# Designing a nanobody against a Flavobacteriaceae histidine kinase

The target is a Flavobacteriaceae histidine kinase, possibly a single domain of it: MSKHDFESAITKLISLKNSFDVFLKNNASQDSFEKIESDTEFGKAVAEIFNENKDNPNAKNLDFQYKKLIQIANDIQHLKTVNDNTLPDWLEDELEAVFKKIKDLLAILEKELN

The starting nanobody, numbered sequentially along its chain: QVQLQESGGGLVQAGGSLRLSCAASGNIGFTSWTGWYRQAPGKERELVASIFRAGYTAYADSVKGRFTISRDNAKNTVYLQMNSLKPEDTAVYYCAASYWNLGGGGGLGNNRDLYWGQGTQVTVSS

Modelled complex:
């Protein structure tokens, strides 16, 4: 039975975080948002973990937090279409907290599942 | 699925006020944002105001100071208070909302689930 590859999942999370950093640095442009959408490798890792561990509360929360990341990117893009030039602190704080929570959940799941 | 129903449109004299409502029903998940759009005859639909899950609001320059968006979470209703109306505000007004849907495995793509109302006519006569 193969174990989940949490080292690879963390590498993919770092890649996704870099895509978000580019998105924020480029004032939430459509091109940089499309880069987030096309960075599917972490989402695949989350899906694998969740689908094999559907009753695990930490796997459920990992899936929820990942979907929350994608929704936060949508929120930022939507805000920019209203012609608001400044990102509010609550969005930046929420994004930072979600990435931290995902990292913490991966560490917990690694101990639980491997 | 979520259903959005606008109300409160009508005919009003320039300088007057109207309050639009957007009531949400159905399998309501977590709201990310609700926005008001408008479309005048022969023009593209434009976003005029939005309210986000934390209560932050944003407005197009053309309506700042005249329009106010607000939310009543107990009623799942978003309002657009429109004051100092001008003939150029004449349009069909639509509400739209983005909601999270919980559960399932990780998505490989964008889950932009936008839900739209059917629209309410606002006519401002000079």
């Amino acid at each position: 039975m193969s174990k989940h590859d949490f080292e690879s999942a963390i590498t993919k999370l770092i890649s996704l975080k870099n895509s978000f950093d580019v998105f924020l640095k480029n004032n939430a442009s459509q091109d940089s948002f499309e880069k987030i959408e096309s960075d599917t490798e972490f989402g695949k890792a989350v899906a694998e973990i969740f689908n094999e561990n559907k009753d695990n509360p930490n796997a459920k929360n990992l899936d929820f937090q990942y979907k929350k990341l994608i929704q936060i990117a949508n929120d930022i893009q939507h805000l920019k279409t209203v012609n608001d030039n400044t990102l509010p602190d609550w969005l930046e704080d929420e994004l930072e907290a979600v990435f931290k929570k995902i990292k913490d959940l991966l560490a917990i799941l690694e101990k639980e599942l491997n | 699925q979520v259903q959005l129903q606008e109300s409160g449109g009508g005919l009003v004299q320039a300088g007057g006020s109207l309050r639009l409502s957007c009531a949400a029903s159905g399998n309501i998940g977590f709201t990310s944002w609700t926005g008001w759009y408008r479309q005048a005859p022969g023009k593209e639909r434009e976003l005029v105001a939005s309210i986000f899950r934390a209560g932050y609001t944003a407005y197009a320059d053309s309506v700042k100071g005249r329009f106010t968006i607000s939310r009543d979470n107990a009623k799942n209703t978003v309002y657009l208070q429109m004051n100092s109306l001008k003939p150029e505000d004449t349009a069909v007004y639509y509400c739209a909302a983005s909601y999270w849907n919980l559960g399932g495995g990780g998505g490989l793509g964008n889950n932009r689930d936008l839900y739209w109302g059917q629209g309410t006519q606002v006519t401002v006569s000079s």

Every structure and outcome here is computed rather than measured.

1. True or false: with alanine 54 to asparagine in CDR2, the nanobody binds less well than the starting design, which cannot be placed reliably on the target? False; predicted binding is far better, and this variant becomes the reference, the design to beat. Asn54 rests against target Trp90, and its larger side chain may help settle the loop there.

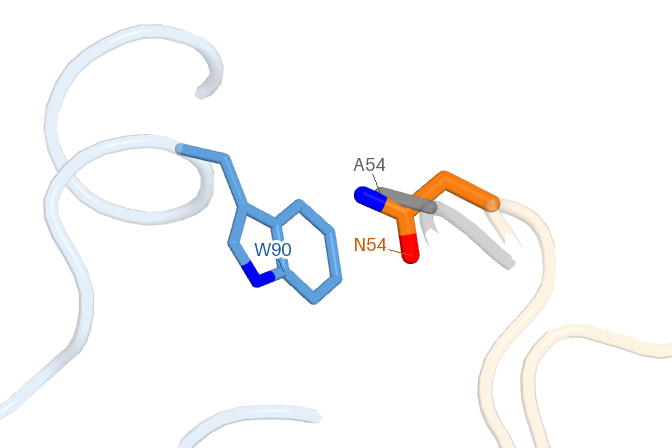
Alanine 54 to asparagine beside target Trp90, with the old side chain gray, the new one orange and the target blue. In every panel, a dashed line is a polar contact in that particular model; only those that persist from model to model count as bonds in the text.

2. Do arginine 53 to asparagine, tyrosine 56 to phenylalanine, glycine 105 to serine and asparagine 110 to arginine improve the fit, given that Arg53 forms salt bridges with target Asp75 and Glu94, and Tyr56 meets target Pro88 and Trp90? No, predicted binding worsens. Phe56 keeps that packing, but Asn53 has no stable partner, so the lost charge pairing is the likeliest cost.

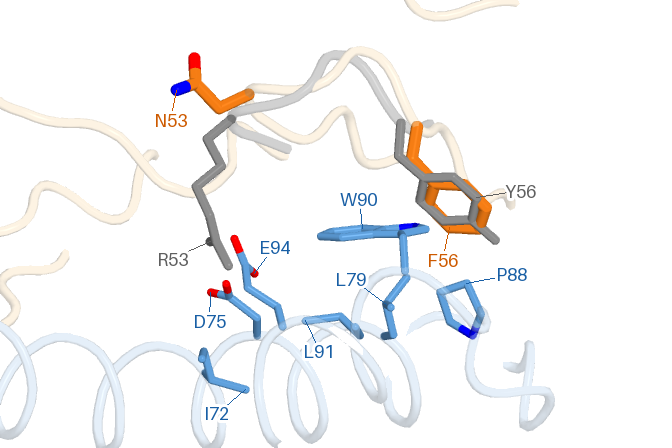
Tyrosine 56 to phenylalanine and arginine 53 to asparagine, near target Asp75, Pro88, Trp90 and Glu94.

3. Nanobody Ser32 hydrogen-bonds to target Gln71 and Asp75, while Leu102 touches target Phe64. Briefly, what do serine 32 to arginine, leucine 102 to threonine and leucine 108 to phenylalanine do? They impair predicted binding. Arg32 pairs with target Asp75 and Glu94, and Phe108 gains packing. Losing the Phe64 contact and nanobody Trp33's hydrogen bond to target Asn74 may outweigh those gains.

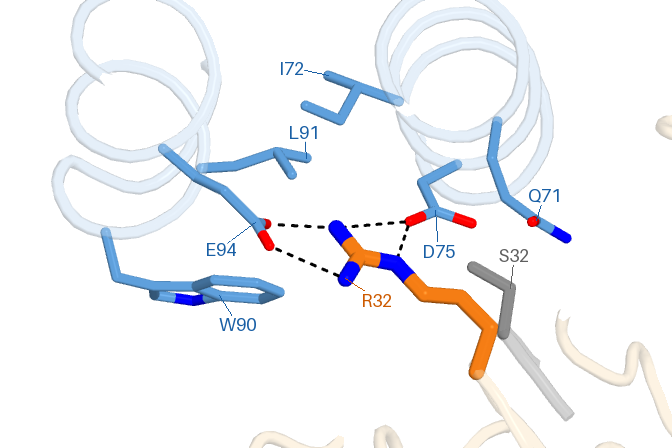
Serine 32 to arginine, near target Gln71, Asp75 and Glu94.

4. Nanobody Ser98 hydrogen-bonds to target Gln71. Does binding fall after serine 98 to phenylalanine, tyrosine 99 to leucine, leucine 102 to isoleucine and leucine 108 to isoleucine? Yes, predicted binding falls sharply, leaving no reliable placement. Replacing a small polar group with a ring could be responsible, but no mutation is isolated.

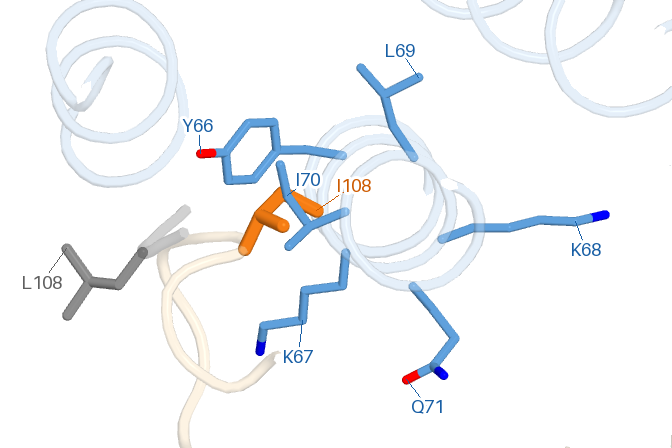
Leucine 108 to isoleucine, overlaid on the earlier pose near target Tyr66, Lys67 and Ile70.

5. True or false: asparagine 101 to proline, glycine 104 to proline and leucine 108 to phenylalanine, all at positions that only graze the target, weaken binding? False; predicted binding improves, making this the reference. Pro101 lies against target Phe64, Lys67, Lys68 and Gln71, and Pro104 against target Phe50, Lys60 and Phe64, while Phe108 has no lasting contact. The prolines may stiffen CDR3 while adding nonpolar surface.

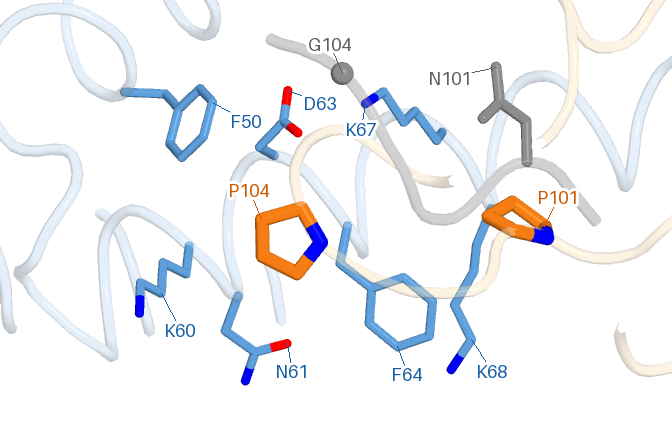
Glycine 104 to proline and asparagine 101 to proline, near target Phe50, Phe64 and Lys67, with the old nanobody overlaid.

6. Do asparagine 54 to lysine, serine 98 to tryptophan, proline 101 to tryptophan and glycine 106 to serine improve complementarity where the reference meets target Trp90, Gln71 and Lys67? No, predicted binding is far worse. Lys54 still reaches Trp90, but the nanobody shifts and neither new tryptophan holds a contact, suggesting too much bulk.

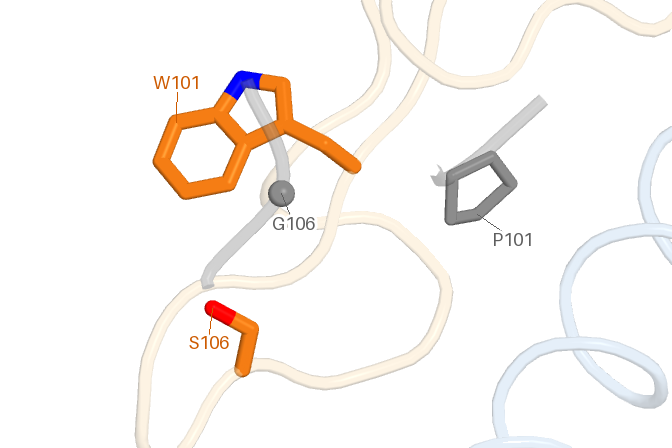
Proline 101 to tryptophan and glycine 106 to serine, with the old nanobody overlaid on the new pose.

7. Nanobody Ser50, Ser98 and the Gly105 backbone hydrogen-bond to target His78, Gln71 and Asp63, respectively. What comes of serine 50 to threonine, serine 98 to glutamine, glycine 105 to leucine and asparagine 110 to serine? Better predicted binding, and a new reference. Thr50 and Gln98 keep their bonds, Gln98 adds packing against target Gln71 and Asn74, and Leu105 settles onto target Tyr66, Lys67 and Ile70. This packing plausibly outweighs Pro104's departure from target Lys60 and Phe64.

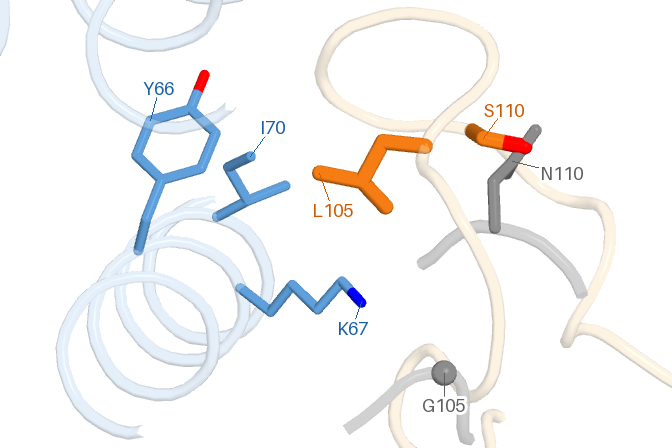
Glycine 105 to leucine and asparagine 110 to serine, with target Tyr66, Lys67 and Ile70 and the old nanobody overlaid.

8. Nanobody Tyr56 covers target Pro88 and Trp90, and Tyr59's backbone bonds to target Asn83. Does binding drop with tyrosine 56 to asparagine, tyrosine 59 to phenylalanine and asparagine 111 to glutamine? Yes, the predicted drop is large. Phe59 preserves the backbone bond, but Asn56 loses Pro88, hinting that position 56 needs a broad ring.

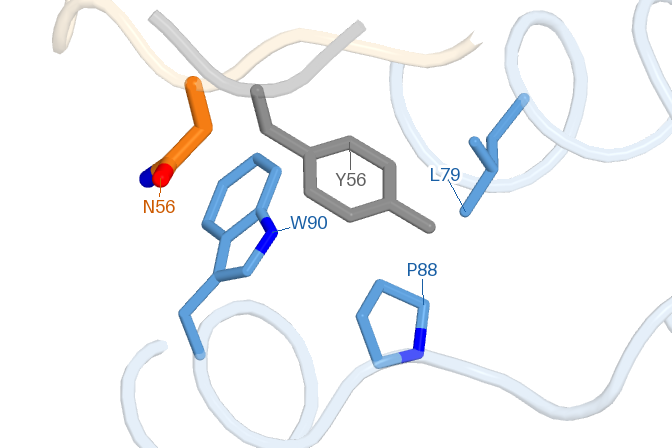
Tyrosine 56 to asparagine, near target Leu79, Pro88 and Trp90.

9. Nanobody Gly103 makes a backbone hydrogen bond to target Lys67. True or false: proline 101 to glutamine, glycine 103 to tryptophan, glycine 109 to arginine and asparagine 111 to serine weaken binding? True, it is predicted to weaken. The pose moves, Trp103 trades the bond for packing, and the other new residues find no stable partners. The loop may depend on glycine's flexibility.

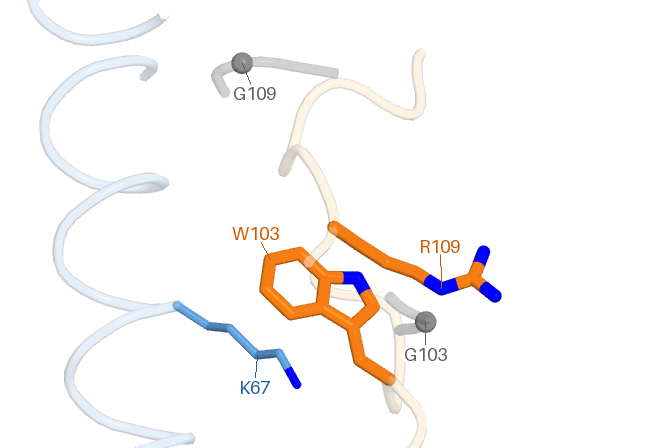
Glycine 109 to arginine and glycine 103 to tryptophan, with target Lys67 and the old nanobody overlaid.

10. Nanobody Phe52 sits among target Asp75, His78, Leu79 and Trp90. Do phenylalanine 52 to isoleucine, tryptophan 100 to phenylalanine, proline 101 to isoleucine and leucine 105 to methionine improve the fit? No, modelled binding worsens greatly. In a shifted pose, Ile52 misses His78 and Met105 leaves the target's Tyr66 patch. Phe100 gains contacts, but apparently cannot make up for those losses.

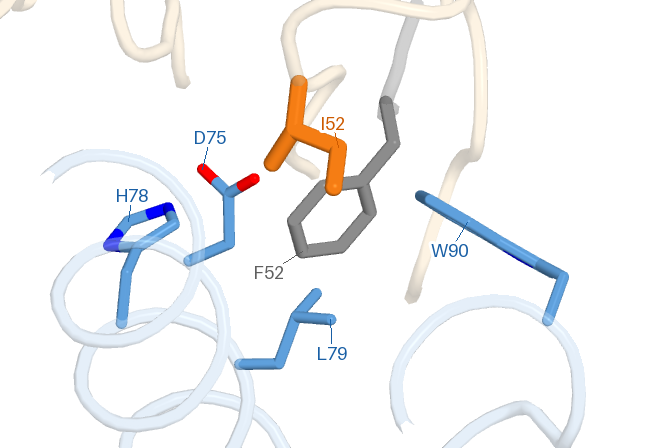
Phenylalanine 52 to isoleucine, near target Asp75, His78, Leu79 and Trp90.

11. Nanobody Thr50 bonds to target His78, and Trp100 leans on target Gln71. In short, how do threonine 50 to tyrosine, tryptophan 100 to tyrosine, glycine 103 to leucine and phenylalanine 108 to valine fare? They severely impair predicted binding, and no dependable complex emerges. Tyr50 might crowd His78, though the other mutations could contribute.

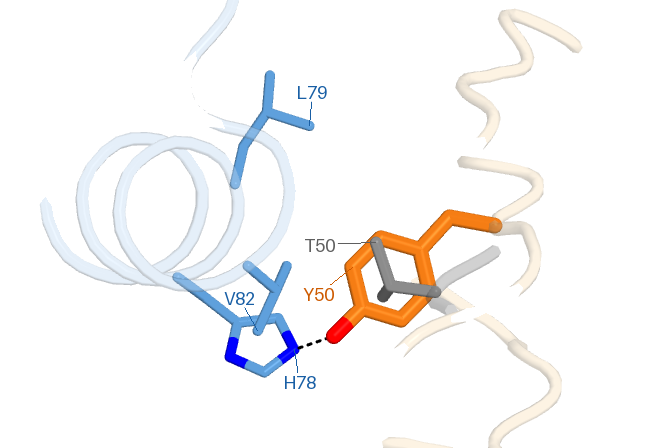
Threonine 50 to tyrosine, near target His78, Leu79 and Val82.

12. Does binding decline after proline 101 to glutamate, phenylalanine 108 to asparagine and glycine 109 to tyrosine, where the old residues only brush target Lys67, Ile70 and Gln71? Yes, predicted binding declines. Of the three, only Tyr109 holds a contact, with target Thr40. The contacts do not explain the loss.

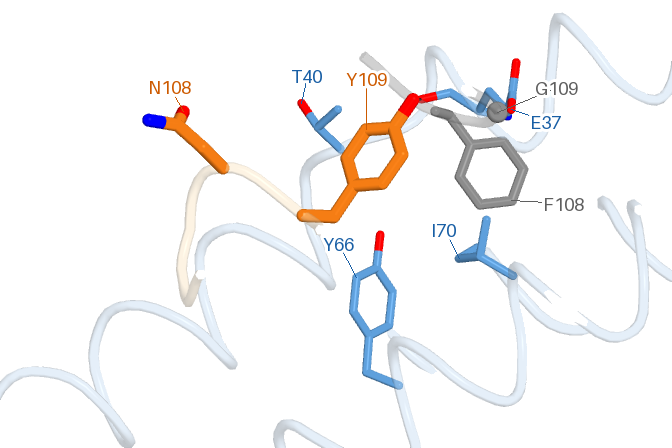
Phenylalanine 108 to asparagine and glycine 109 to tyrosine, near target Thr40 and Ile70, with the old nanobody overlaid.

13. True or false: phenylalanine 52 to aspartate, tyrosine 59 to serine, glycine 103 to phenylalanine and glycine 109 to leucine, replacing partners of target Leu79, Asn83 and Lys67, weaken binding? True; predicted binding is far poorer, with no trustworthy placement. Asp52 would put a negative charge beside target Asp75 and a hydrophobic patch, one plausible cause.

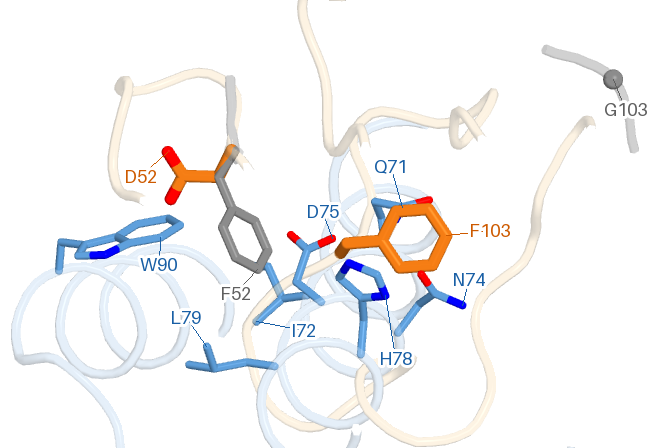
Phenylalanine 52 to aspartate and glycine 103 to phenylalanine, overlaid on the earlier pose with target Asp75, Leu79 and Trp90.

14. Nanobody Gln98 and Trp100 both engage target Gln71. Do glutamine 98 to asparagine, tryptophan 100 to proline, phenylalanine 108 to leucine and aspartate 113 to asparagine improve complementarity? No, predicted binding is about unchanged, and the reference stays. Asn98 retains the hydrogen bond, while Leu108's contact with target Tyr66, Lys67 and Ile70 may offset reduced packing at Gln71.

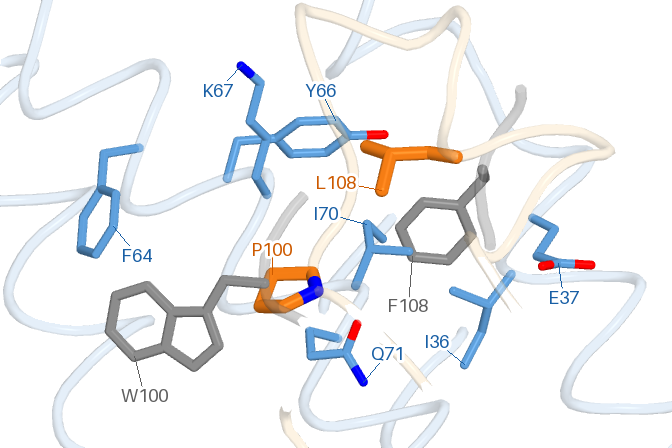
Phenylalanine 108 to leucine and tryptophan 100 to proline, near target Tyr66, Ile70 and Gln71.

15. What about phenylalanine 30 to serine, leucine 102 to threonine and glycine 107 to arginine, at positions without stable target contacts? There is little predicted effect, so the reference stands. Thr102 merely skims target Lys67 and the others remain unengaged, which probably explains the tolerance.

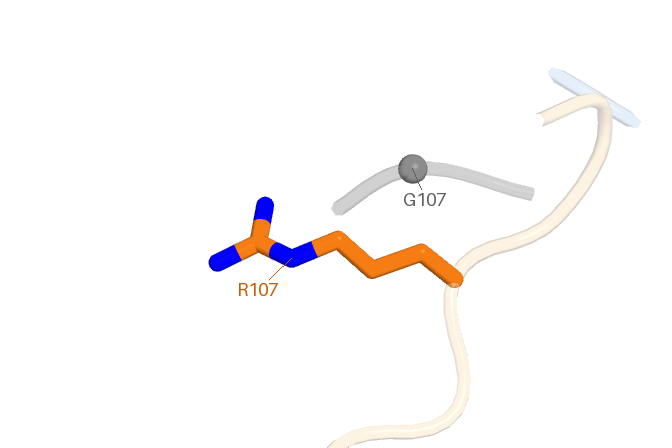
Glycine 107 to arginine, with no target residue close enough to draw.

16. Nanobody Phe52, Asn54 and Tyr56 all touch target Trp90. Does binding go down with phenylalanine 52 to leucine, asparagine 54 to leucine, tyrosine 56 to arginine and glycine 109 to tryptophan? Yes, predicted binding drops steeply. The nanobody shifts, and of that trio only Arg56 still reaches Trp90. Dismantling the aromatic cluster is a likely cause.

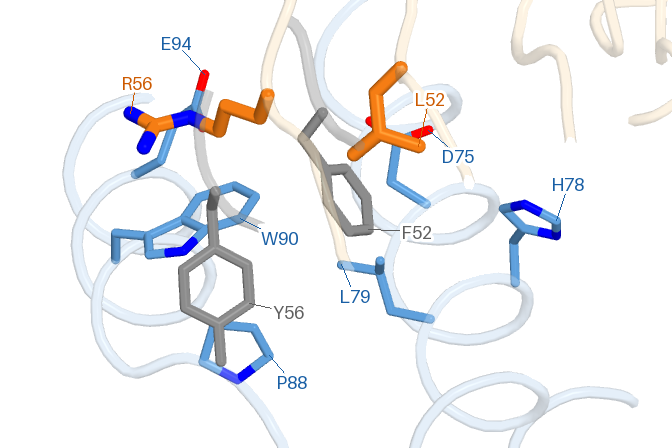
Phenylalanine 52 to leucine and tyrosine 56 to arginine, near target Leu79, Pro88 and Trp90.

17. Nanobody Ser32 touches target Gln71 and hydrogen-bonds to target Asp75. True or false: serine 32 to arginine alone weakens binding? True, predicted binding suffers. Arg32 forms salt bridges with target Asp75 and Glu94, but nanobody Trp33 again loses its bond to target Asn74. The long side chain seems to unsettle its neighbors.

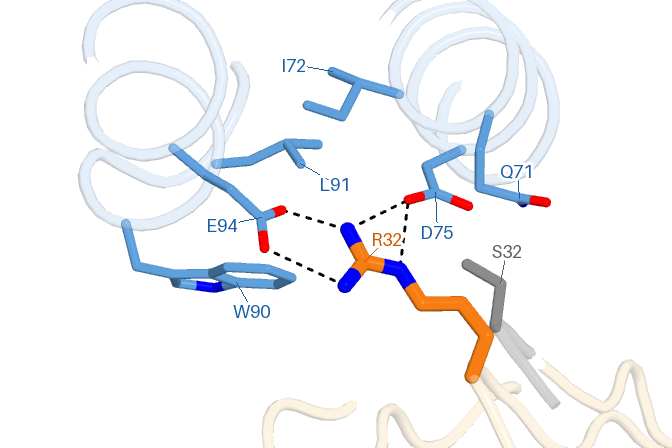
Serine 32 to arginine, beside target Gln71, Asp75 and Glu94.

18. Does serine 32 to glycine, removing the side chain that meets target Gln71 and Asp75, improve the fit? No, predicted binding worsens. Gly32 holds neither contact. Together with the arginine result, this suggests the site suits a small hydrogen-bonding side chain.

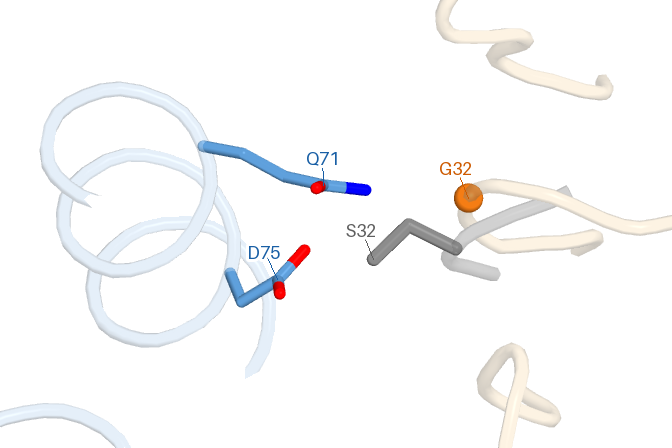
Serine 32 to glycine, near target Gln71 and Asp75.

The best design is variant 7, which carries forward the mutations of variants 1 and 5 and is predicted to bind far better than the start, with a confidently modelled interface: QVQLQESGGGLVQAGGSLRLSCAASGNIGFTSWTGWYRQAPGKERELVATIFRNGYTAYADSVKGRFTISRDNAKNTVYLQMNSLKPEDTAVYYCAAQYWPLGPLGGFGSNRDLYWGQGTQVTVSS

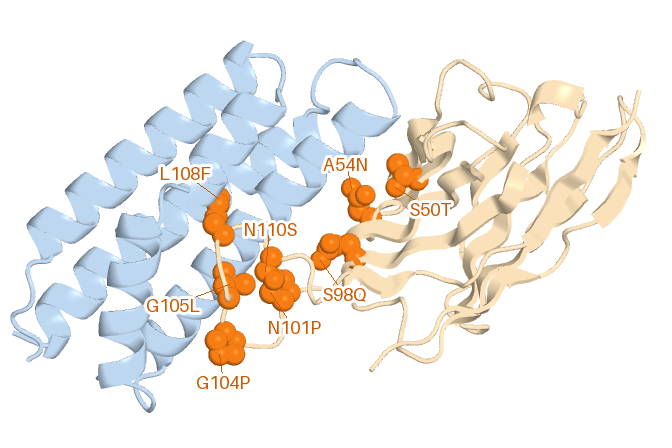
The final complex, with the target pale blue, the nanobody pale orange and side chains that differ from the start as orange spheres.

The predictions favor an aromatic CDR2, with nanobody Phe52 and Tyr56 joining Asn54 around target Trp90. Asn54 is the only gain traced to a single mutation. Along the target helix from Gln71 to His78, they favor modest hydrogen-bonding side chains, namely nanobody Ser32, Thr50 and Gln98, supported by Trp33 and framework Leu47. In CDR3, they favor leucine at 105 against target Tyr66, Lys67 and Ile70, glycine at 103 with its backbone bond to Lys67, and possibly prolines at 101 and 104.

They argue against arginine or glycine at nanobody position 32 and, less certainly because those mutations come in groups, against large rings at 50 or 98 and removing the rings at 52 or 56. Even a new salt bridge is a poor predicted trade when it costs the hydrogen bonds and packing around it.